A phenylalanine on a helix, just beyond a glycine-rich loop, is the most distinctive residue of this site on the nickel superoxide dismutase from Chloroflexota. All structures and outcomes described here were computed, and none was tested experimentally.

Target sequence: MFNPIGWTKPEIAQAHCDIPCGIYDPVSAKIAAQTVQKMVLRMQALERPGDGDAAGFADYANKIARYVEVKEQHAETCKHELAVLWADYGWPNTPAGFDVHATFNSAIKLAGQCKQNVDMAKCEELVSACDAIAAAFWATKGETYSDPHSAARYGS

Starting binder sequence: MDLFEFAEYLAEQEFFNYYFGIVFEYAVNIAKNISEEEKKKLEEALHDLLKEALYIMEKYSKYYDDEDYEEYEKYKEEIKEYIESQ

Predicted starting complex, target first:
Amino acid sequence: MFNPIGWTKPEIAQAHCDIPCGIYDPVSAKIAAQTVQKMVLRMQALERPGDGDAAGFADYANKIARYVEVKEQHAETCKHELAVLWADYGWPNTPAGFDVHATFNSAIKLAGQCKQNVDMAKCEELVSACDAIAAAFWATKGETYSDPHSAARYGS
Amino acid sequence: MDLFEFAEYLAEQEFFNYYFGIVFEYAVNIAKNISEEEKKKLEEALHDLLKEALYIMEKYSKYYDDEDYEEYEKYKEEIKEYIESQ
């Protein structure tokens, strides 16, 4: 049995009953990953205060701290949504060549790396991993995956 | 250790979020060229940032894998000890 990173296994497992959560969609993980990307973009675009501007520094530091907290929160949300999908979906009819355990393990590690760093390349890798997972998920249902609003959600 | 020396130490650590490290380093650089009145305001802002960093680290530390957890706990404890020593 898979134990989501950072959760206490016995207490999570004890919540099981005859009525499992039956609604799964990888988009929740992708939206969280795109929120992490958005925070990196905002942090990198933020203007630094000029020399001798202590009040400007206070405002800058406050904004960075707020962006970092949102990034931490949504990186954890992304890991959580991936872990739930990995542990609970069961992965029926898995497409040929899709290694469920390797893919989810790698994606969760990417989310952790995005949490600790301001790294747009890692964020792009995480979003790509979420897209690969989503494509595999919808293939298990006989559907073709697309996310036509992805760019509009991310925006600048 | 004074606040700017601690901030410089933290800024040198690869573990920290890059933008936290940049902010710590920038505060150290600004402090060299301002009045004592403005430096006091900068110290207050930097102290608040340390408290926010500690808050974030405490809130999210339980979700790290074993390798990241040890390093996260190390710096979390260093910041906590510094704040408590003030």
């Amino acid at each position: 049995m898979f134990n989501p990173i950072g959760w206490t296994k016995p207490e999570i497992a004890q919540a099981h009953c005859d009525i499992p959560c039956g609604i799964y969609d990888p988009v929740s993980a992708k939206i969280a990953a795109q929120t992490v990307q958005k925070m990196v973009l905002r942090m990198q675009a933020l203007e630094r205060p000029g020399d001798g501007d202590a009040a400007g520094f206070a405002d800058y530091a406050n904004k960075i701290a707020r962006y970092v907290e949102v990034k931490e929160q949504h990186a954890e949300t992304c890991k959580h949504e991936l872990a739930v999908l990995w542990a609970d979906y069961g992965w029926p009819n898995t497409p040929a060549g899709f290694d469920v355990h390797a893919t989810f393990n790698s994606a969760i590690k990417l989310a952790g790396q995005c949490k600790q760093n301001v790294d747009m390349a890692k964020c792009e890798e995480l979003v790509s991993a979420c897209d690969a997972i989503a494509a595999a998920f919808w293939a298990t249902k006989g559907e073709t995956y697309s996310d036509p609003h992805s760019a509009a959600r991310y925006g600048s | 250790m004074d606040l700017f020396e601690f901030a410089e130490y933290l800024a040198e650590q690869e573990f920290f979020n890059y933008y936290f490290g940049i902010v710590f380093e920038y505060a150290v650089n600004i402090a060299k060229n301002i009045s004592e009145e403005e430096k006091k305001k900068l110290e207050e802002a930097l102290h608040d940032l340390l408290k926010e960093a500690l808050y974030i680290m405490e809130k999210y530390s339980k979700y790290y894998d074993d390798e990241d957890y040890e390093e996260y706990e190390k710096y979390k404890e260093e910041i906590k000890e510094y704040i408590e020593s003030q």

The 86-residue minibinder was mutated in rounds, and each variant was compared with the template, the best design up to that point.

Round 1 introduced Y19S in a binder loop. The starting design had no reliable pose, so the contacts of Tyr19 were unknown. The variant was predicted to bind more tightly and became the template. Ser19 only grazed target Met43, Ile64, Val68 and Val118, suggesting that removing a bulky ring mattered more than any new contact.

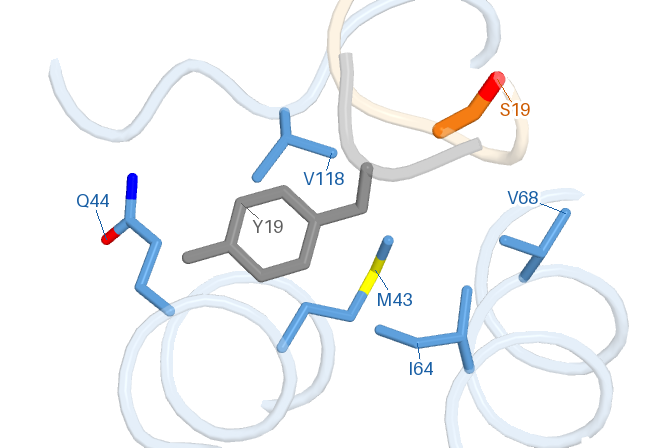
Y19S near target Met43, Ile64, Val68 and Val118, with the old side chain gray, the new one orange and target residues blue. Dashes in these pictures mark polar contacts in a single prediction; a bond that most other predictions lack is treated as absent in the text.

Round 2 combined I30M and K62E. Ile30, in the binder's second helix, lay against target Gly52 and Phe57, while loop residue Lys62 made no lasting contact. Tighter binding was predicted, and both mutations were kept. Met30 additionally reached target Asp53, Glu62 stayed free, and binder Tyr63 gained a backbone hydrogen bond to target Lys79. Flexible methionine may have followed the target loop better, although neither mutation was isolated.

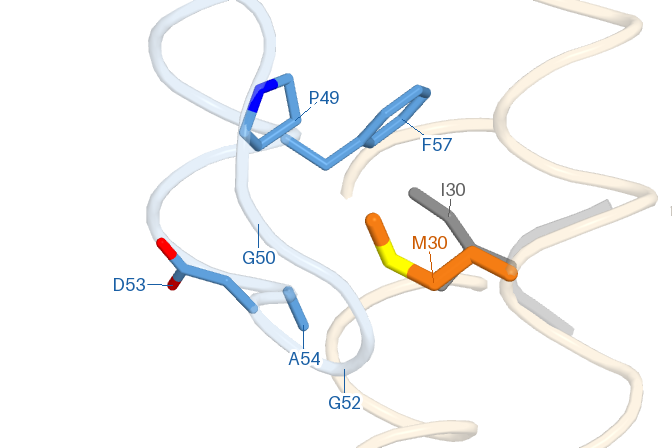
I30M beside target Gly52, Asp53 and Phe57.

In round 3, M30D replaced that methionine, and L46F enlarged a third-helix leucine that brushed target Phe57. The pair was predicted to bind far more weakly, with no dependable pose. Aspartate probably suited neither the aromatic ring nor nearby target Asp53, though Phe46 may also have contributed.

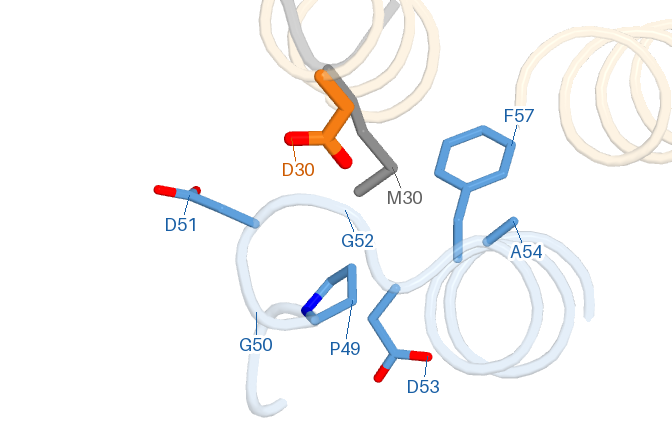
M30D overlaid on the earlier pose, near target Asp51, Asp53 and Phe57.

Round 4 paired Y18L, at a loop tyrosine resting on target Val118, with M30T, at the methionine covering target Gly52, Asp53 and Phe57. Predicted binding was weaker. Leu18 merely skimmed target Gln116, and Thr30 skimmed Gly52. Both smaller side chains gave up packing, so either could have been responsible.

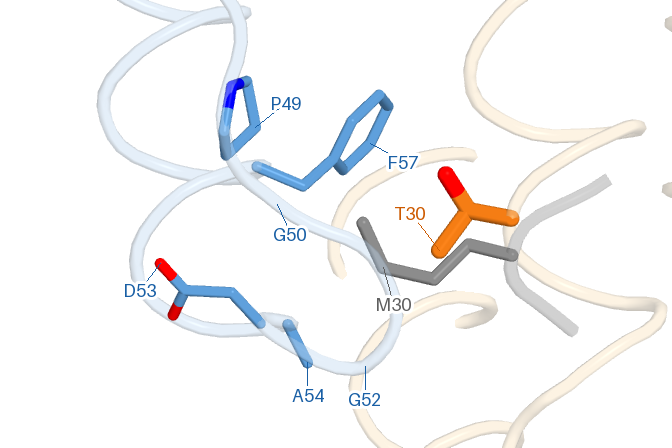
M30T near target Gly52, Asp53 and Phe57.

Round 5 changed the same methionine alone, with M30Q. The variant was predicted to bind much more weakly and could not be placed reliably. Glutamine is nearly as long as methionine, so the patch around target Phe57 apparently needed nonpolar character as well as reach.

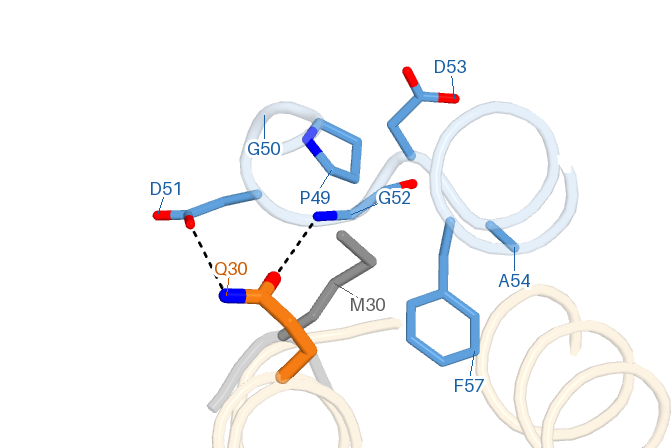
M30Q near target Gly52, Asp53 and Phe57.

Round 6 combined M30Y, again beside target Phe57, with I56Y, at a third-helix residue lying against target Val68, Glu69 and Glu72. Far weaker binding was predicted, and no convincing pose emerged. Either rigid ring may have been too large for the space available.

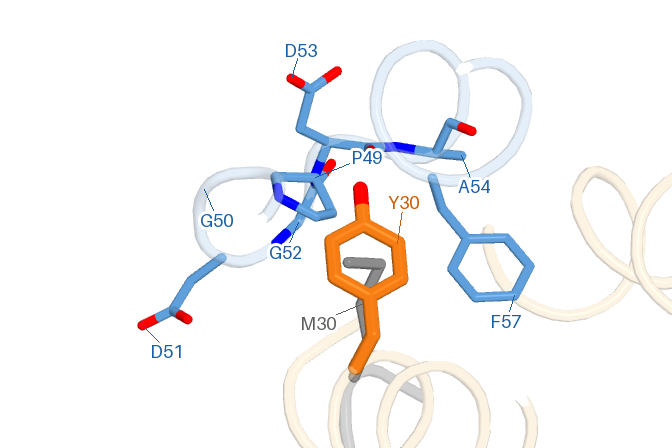
M30Y overlaid on the earlier pose, near target Gly52, Asp53 and Phe57.

In round 7, V23I added one carbon to a second-helix valine nestled among target Phe57, Tyr60, Ala61 and Ile64. This variant was predicted to bind far more weakly and lacked a reliable pose. Because the chemistry was conserved, the likely cause was a pocket with no spare room.

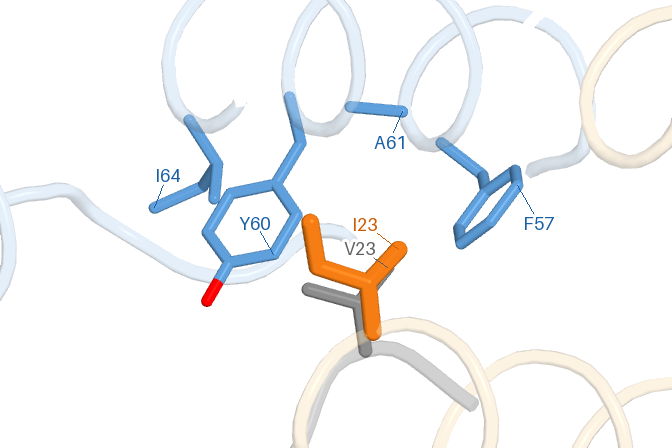
V23I among target Phe57, Tyr60, Ala61 and Ile64.

Round 8 introduced I56E where the binder met target Val68, Glu69 and Glu72. Predicted binding weakened sharply, leaving the pose uncertain. The mutation presumably removed nonpolar packing while placing a negative charge beside two glutamates.

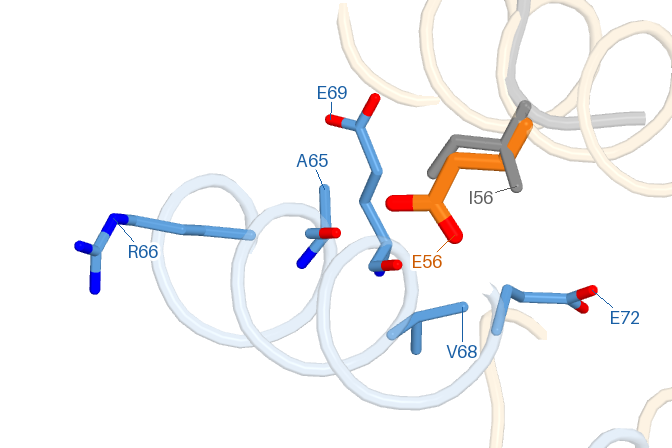
I56E overlaid on the earlier pose, near target Val68, Glu69 and Glu72.

Round 9 combined V23H, in the pocket by target Phe57 and Ile64, with D68S, at a fourth-helix aspartate touching target Gln116. The variant was predicted to bind much more weakly and had no credible pose. Histidine probably overfilled the pocket, but an effect of Ser68 could not be excluded.

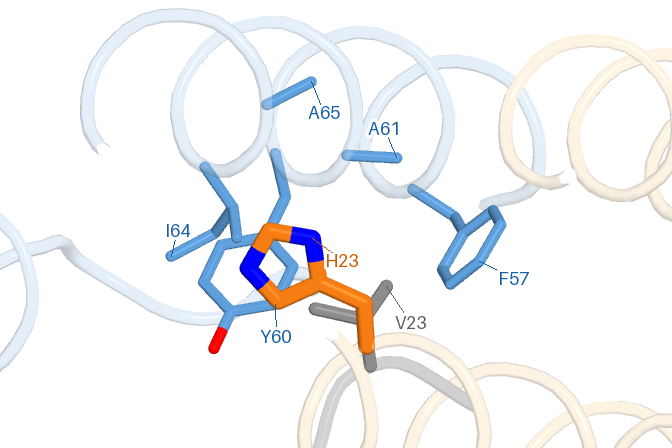
V23H overlaid on the earlier pose, among target Phe57, Tyr60, Ala61 and Ile64.

Round 10 placed V23Q in the same pocket and added Y64F, at a loop tyrosine that lay against target Lys115 and Gln116 and hydrogen-bonded to the latter. Far weaker binding was again predicted, without a trustworthy pose. A larger, polar residue at position 23 and the missing hydroxyl at position 64 were both plausible causes.

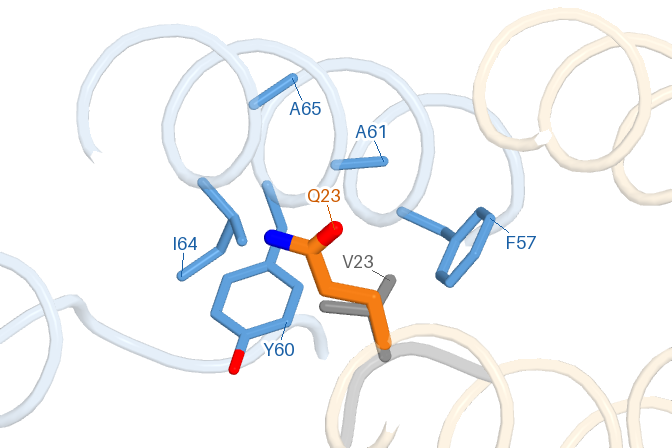
V23Q overlaid on the earlier pose, among target Phe57, Tyr60, Ala61 and Ile64.

Round 11 introduced Y26F and S61D. Tyr26, in the second helix, rested on target Arg48, and loop residue Ser61 had no persistent contact. The pair was predicted to bind far more tightly and became the template. Phe26 contacted target Arg48, Pro49, Phe57 and Tyr60. Asp61 made a backbone hydrogen bond to target Glu76 despite their like charges.

Binder Tyr60 and Glu62 also settled against that glutamate, Glu62 with a backbone hydrogen bond. Meanwhile, binder Tyr63 left target Glu76 and Lys79, and binder Tyr64 left target Lys115. The gain may have come from this loop rearrangement, the broader packing of Phe26, or both.

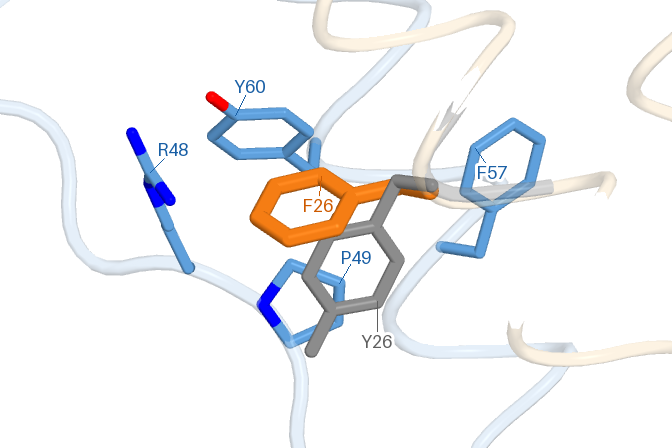
Y26F near target Arg48, Pro49, Phe57 and Tyr60, with the old binder overlaid on the new pose.

Round 12 paired I34A, at a loop residue touching target Gly52, with Y64F, at the tyrosine now resting on target Ile108. Predicted binding was much weaker, and no reliable pose remained. Alanine may have left the target loop uncovered, or the hydroxyl may have mattered, but Y64F was never tested alone.

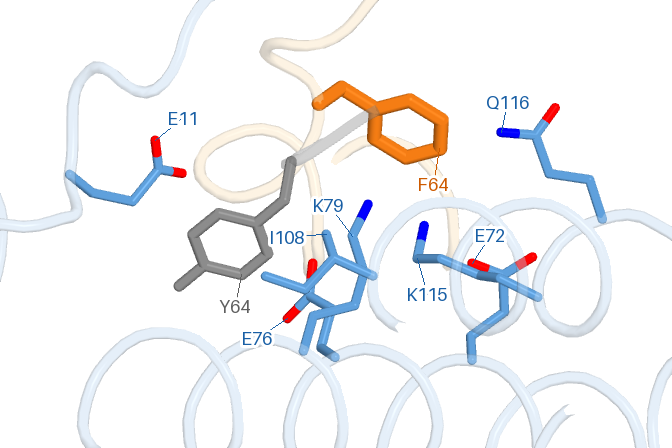
Y64F overlaid on the earlier pose, near target Ile108, Lys115 and Gln116.

Round 13 introduced Y60L. This binder loop tyrosine lay across target Glu69, Glu72, Gln73 and Glu76, with a hydrogen bond to Glu69 and a backbone hydrogen bond to Lys115. The variant was predicted to bind far more weakly and had no dependable pose. Leucine offered neither the flat ring nor the hydroxyl that probably suited this polar surface.

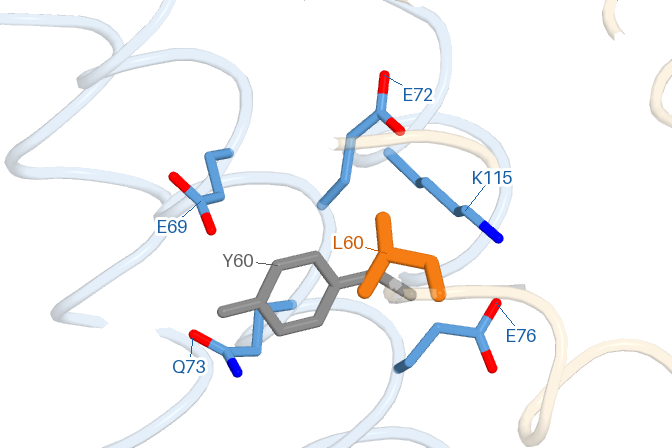
Y60L near target Glu69, Glu72, Gln73, Glu76 and Lys115.

In round 14, E52K reversed the charge of a third-helix residue that touched target Ala65 and sat close to Glu69. Tighter binding was predicted, and the mutation was carried forward. Lys52 kept the Ala65 contact and hydrogen-bonded to target Asn62, while binder Tyr63 gained a hydrogen bond to target Lys115. Relief of charge repulsion probably contributed.

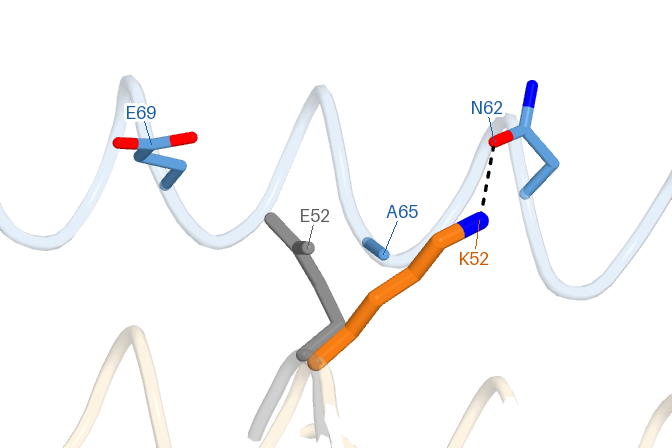
E52K beside target Asn62, Ala65 and Glu69.

Round 15 applied F26Y, restoring the hydroxyl to a ring then lying against target Arg48, Pro49 and Tyr60. Predicted binding was essentially unchanged, and the template was retained. Tyr26 lost the Pro49 contact but hydrogen-bonded to Arg48. This tolerance suggested that S61D had driven the gain in round 11, although the templates differed.

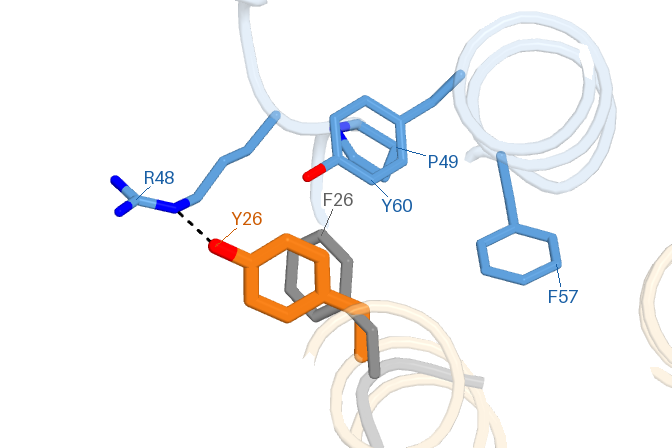
F26Y beside target Arg48, Pro49 and Tyr60.

Round 16 combined the loop mutations Y18N and Y63H. Tyr18 grazed target Gln116, whereas Tyr63 lay against target Lys115 and Gln116 and hydrogen-bonded to the lysine. The variant was predicted to bind about as tightly as the template and was not adopted. Asn18 contacted target Asn117, His63 only brushed target Lys79 and Lys115, and binder Tyr64 lost a hydrogen bond to target Asn105. The contacts did not explain why these losses cost so little.

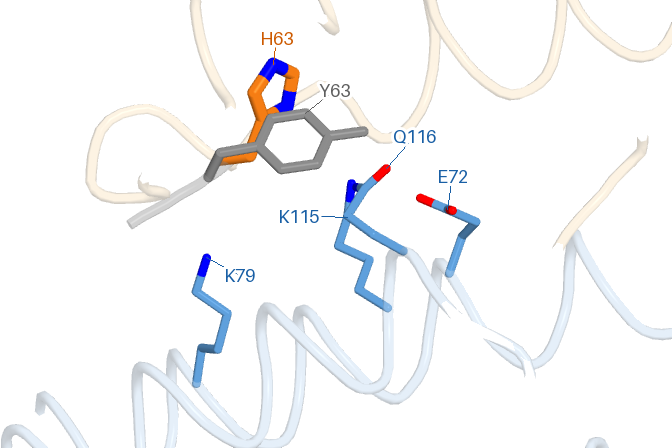
Y63H near target Lys79, Lys115 and Gln116.

Round 17 introduced M30E at the methionine spanning target Pro49, Gly52, Asp53 and Phe57. Far weaker binding was predicted. Glu30 hydrogen-bonded to the backbone of target Gly52 but lay against like-charged Asp51, and binder Phe26 lost contact with target Tyr60. The new bond apparently could not offset repulsion and lost nonpolar packing.

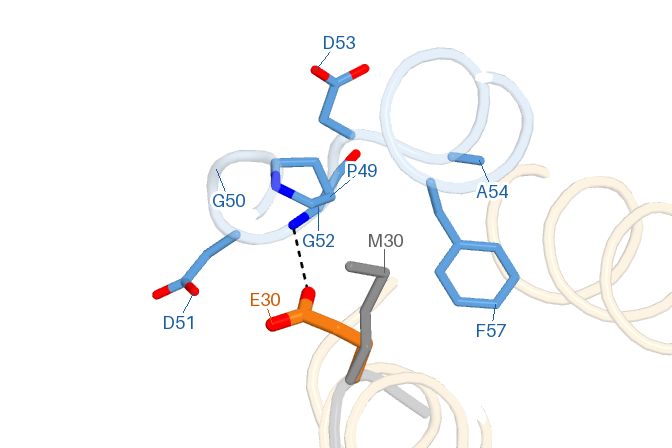
M30E near target Asp51, Gly52 and Phe57.

The best design was the round 14 template, carrying Y19S, Y26F, I30M, E52K, S61D and K62E. It was predicted to bind far more tightly than the starting design, with a confidently modelled interface.

Final binder sequence: MDLFEFAEYLAEQEFFNYSFGIVFEFAVNMAKNISEEEKKKLEEALHDLLKKALYIMEKYDEYYDDEDYEEYEKYKEEIKEYIESQ

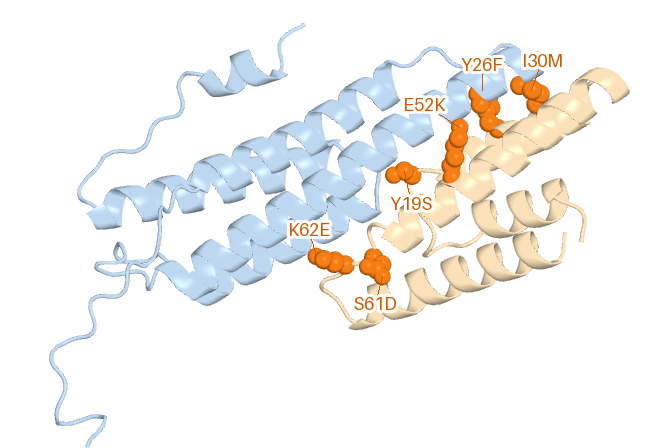
The final complex, with the target pale blue, the binder pale orange and side chains differing from the start shown as orange spheres.

Overall, the predictions favored closely fitted nonpolar packing around target Phe57 and its neighboring loop and helix. This meant valine at binder position 23, methionine at 30 and either phenylalanine or tyrosine at 26, supported in the model by Phe20, Ala27, Ile34, Leu42 and Ala45. Small serine was preferred to tyrosine at 19.

Along the acidic stretch from target Glu69 to Glu76, the predictions favored lysine at binder position 52, isoleucine at 56 and tyrosine at 60, with binder Lys59 forming a salt bridge to Glu69. Binder Asp61 and Glu62 met target Glu76 through backbone hydrogen bonds, and binder Tyr64 reached target Asn105, Ile108 and Lys109. The predictions disfavored larger residues at 23, polar or acidic residues at 30, glutamate at 52 or 56, and leucine in place of the tyrosine at 60.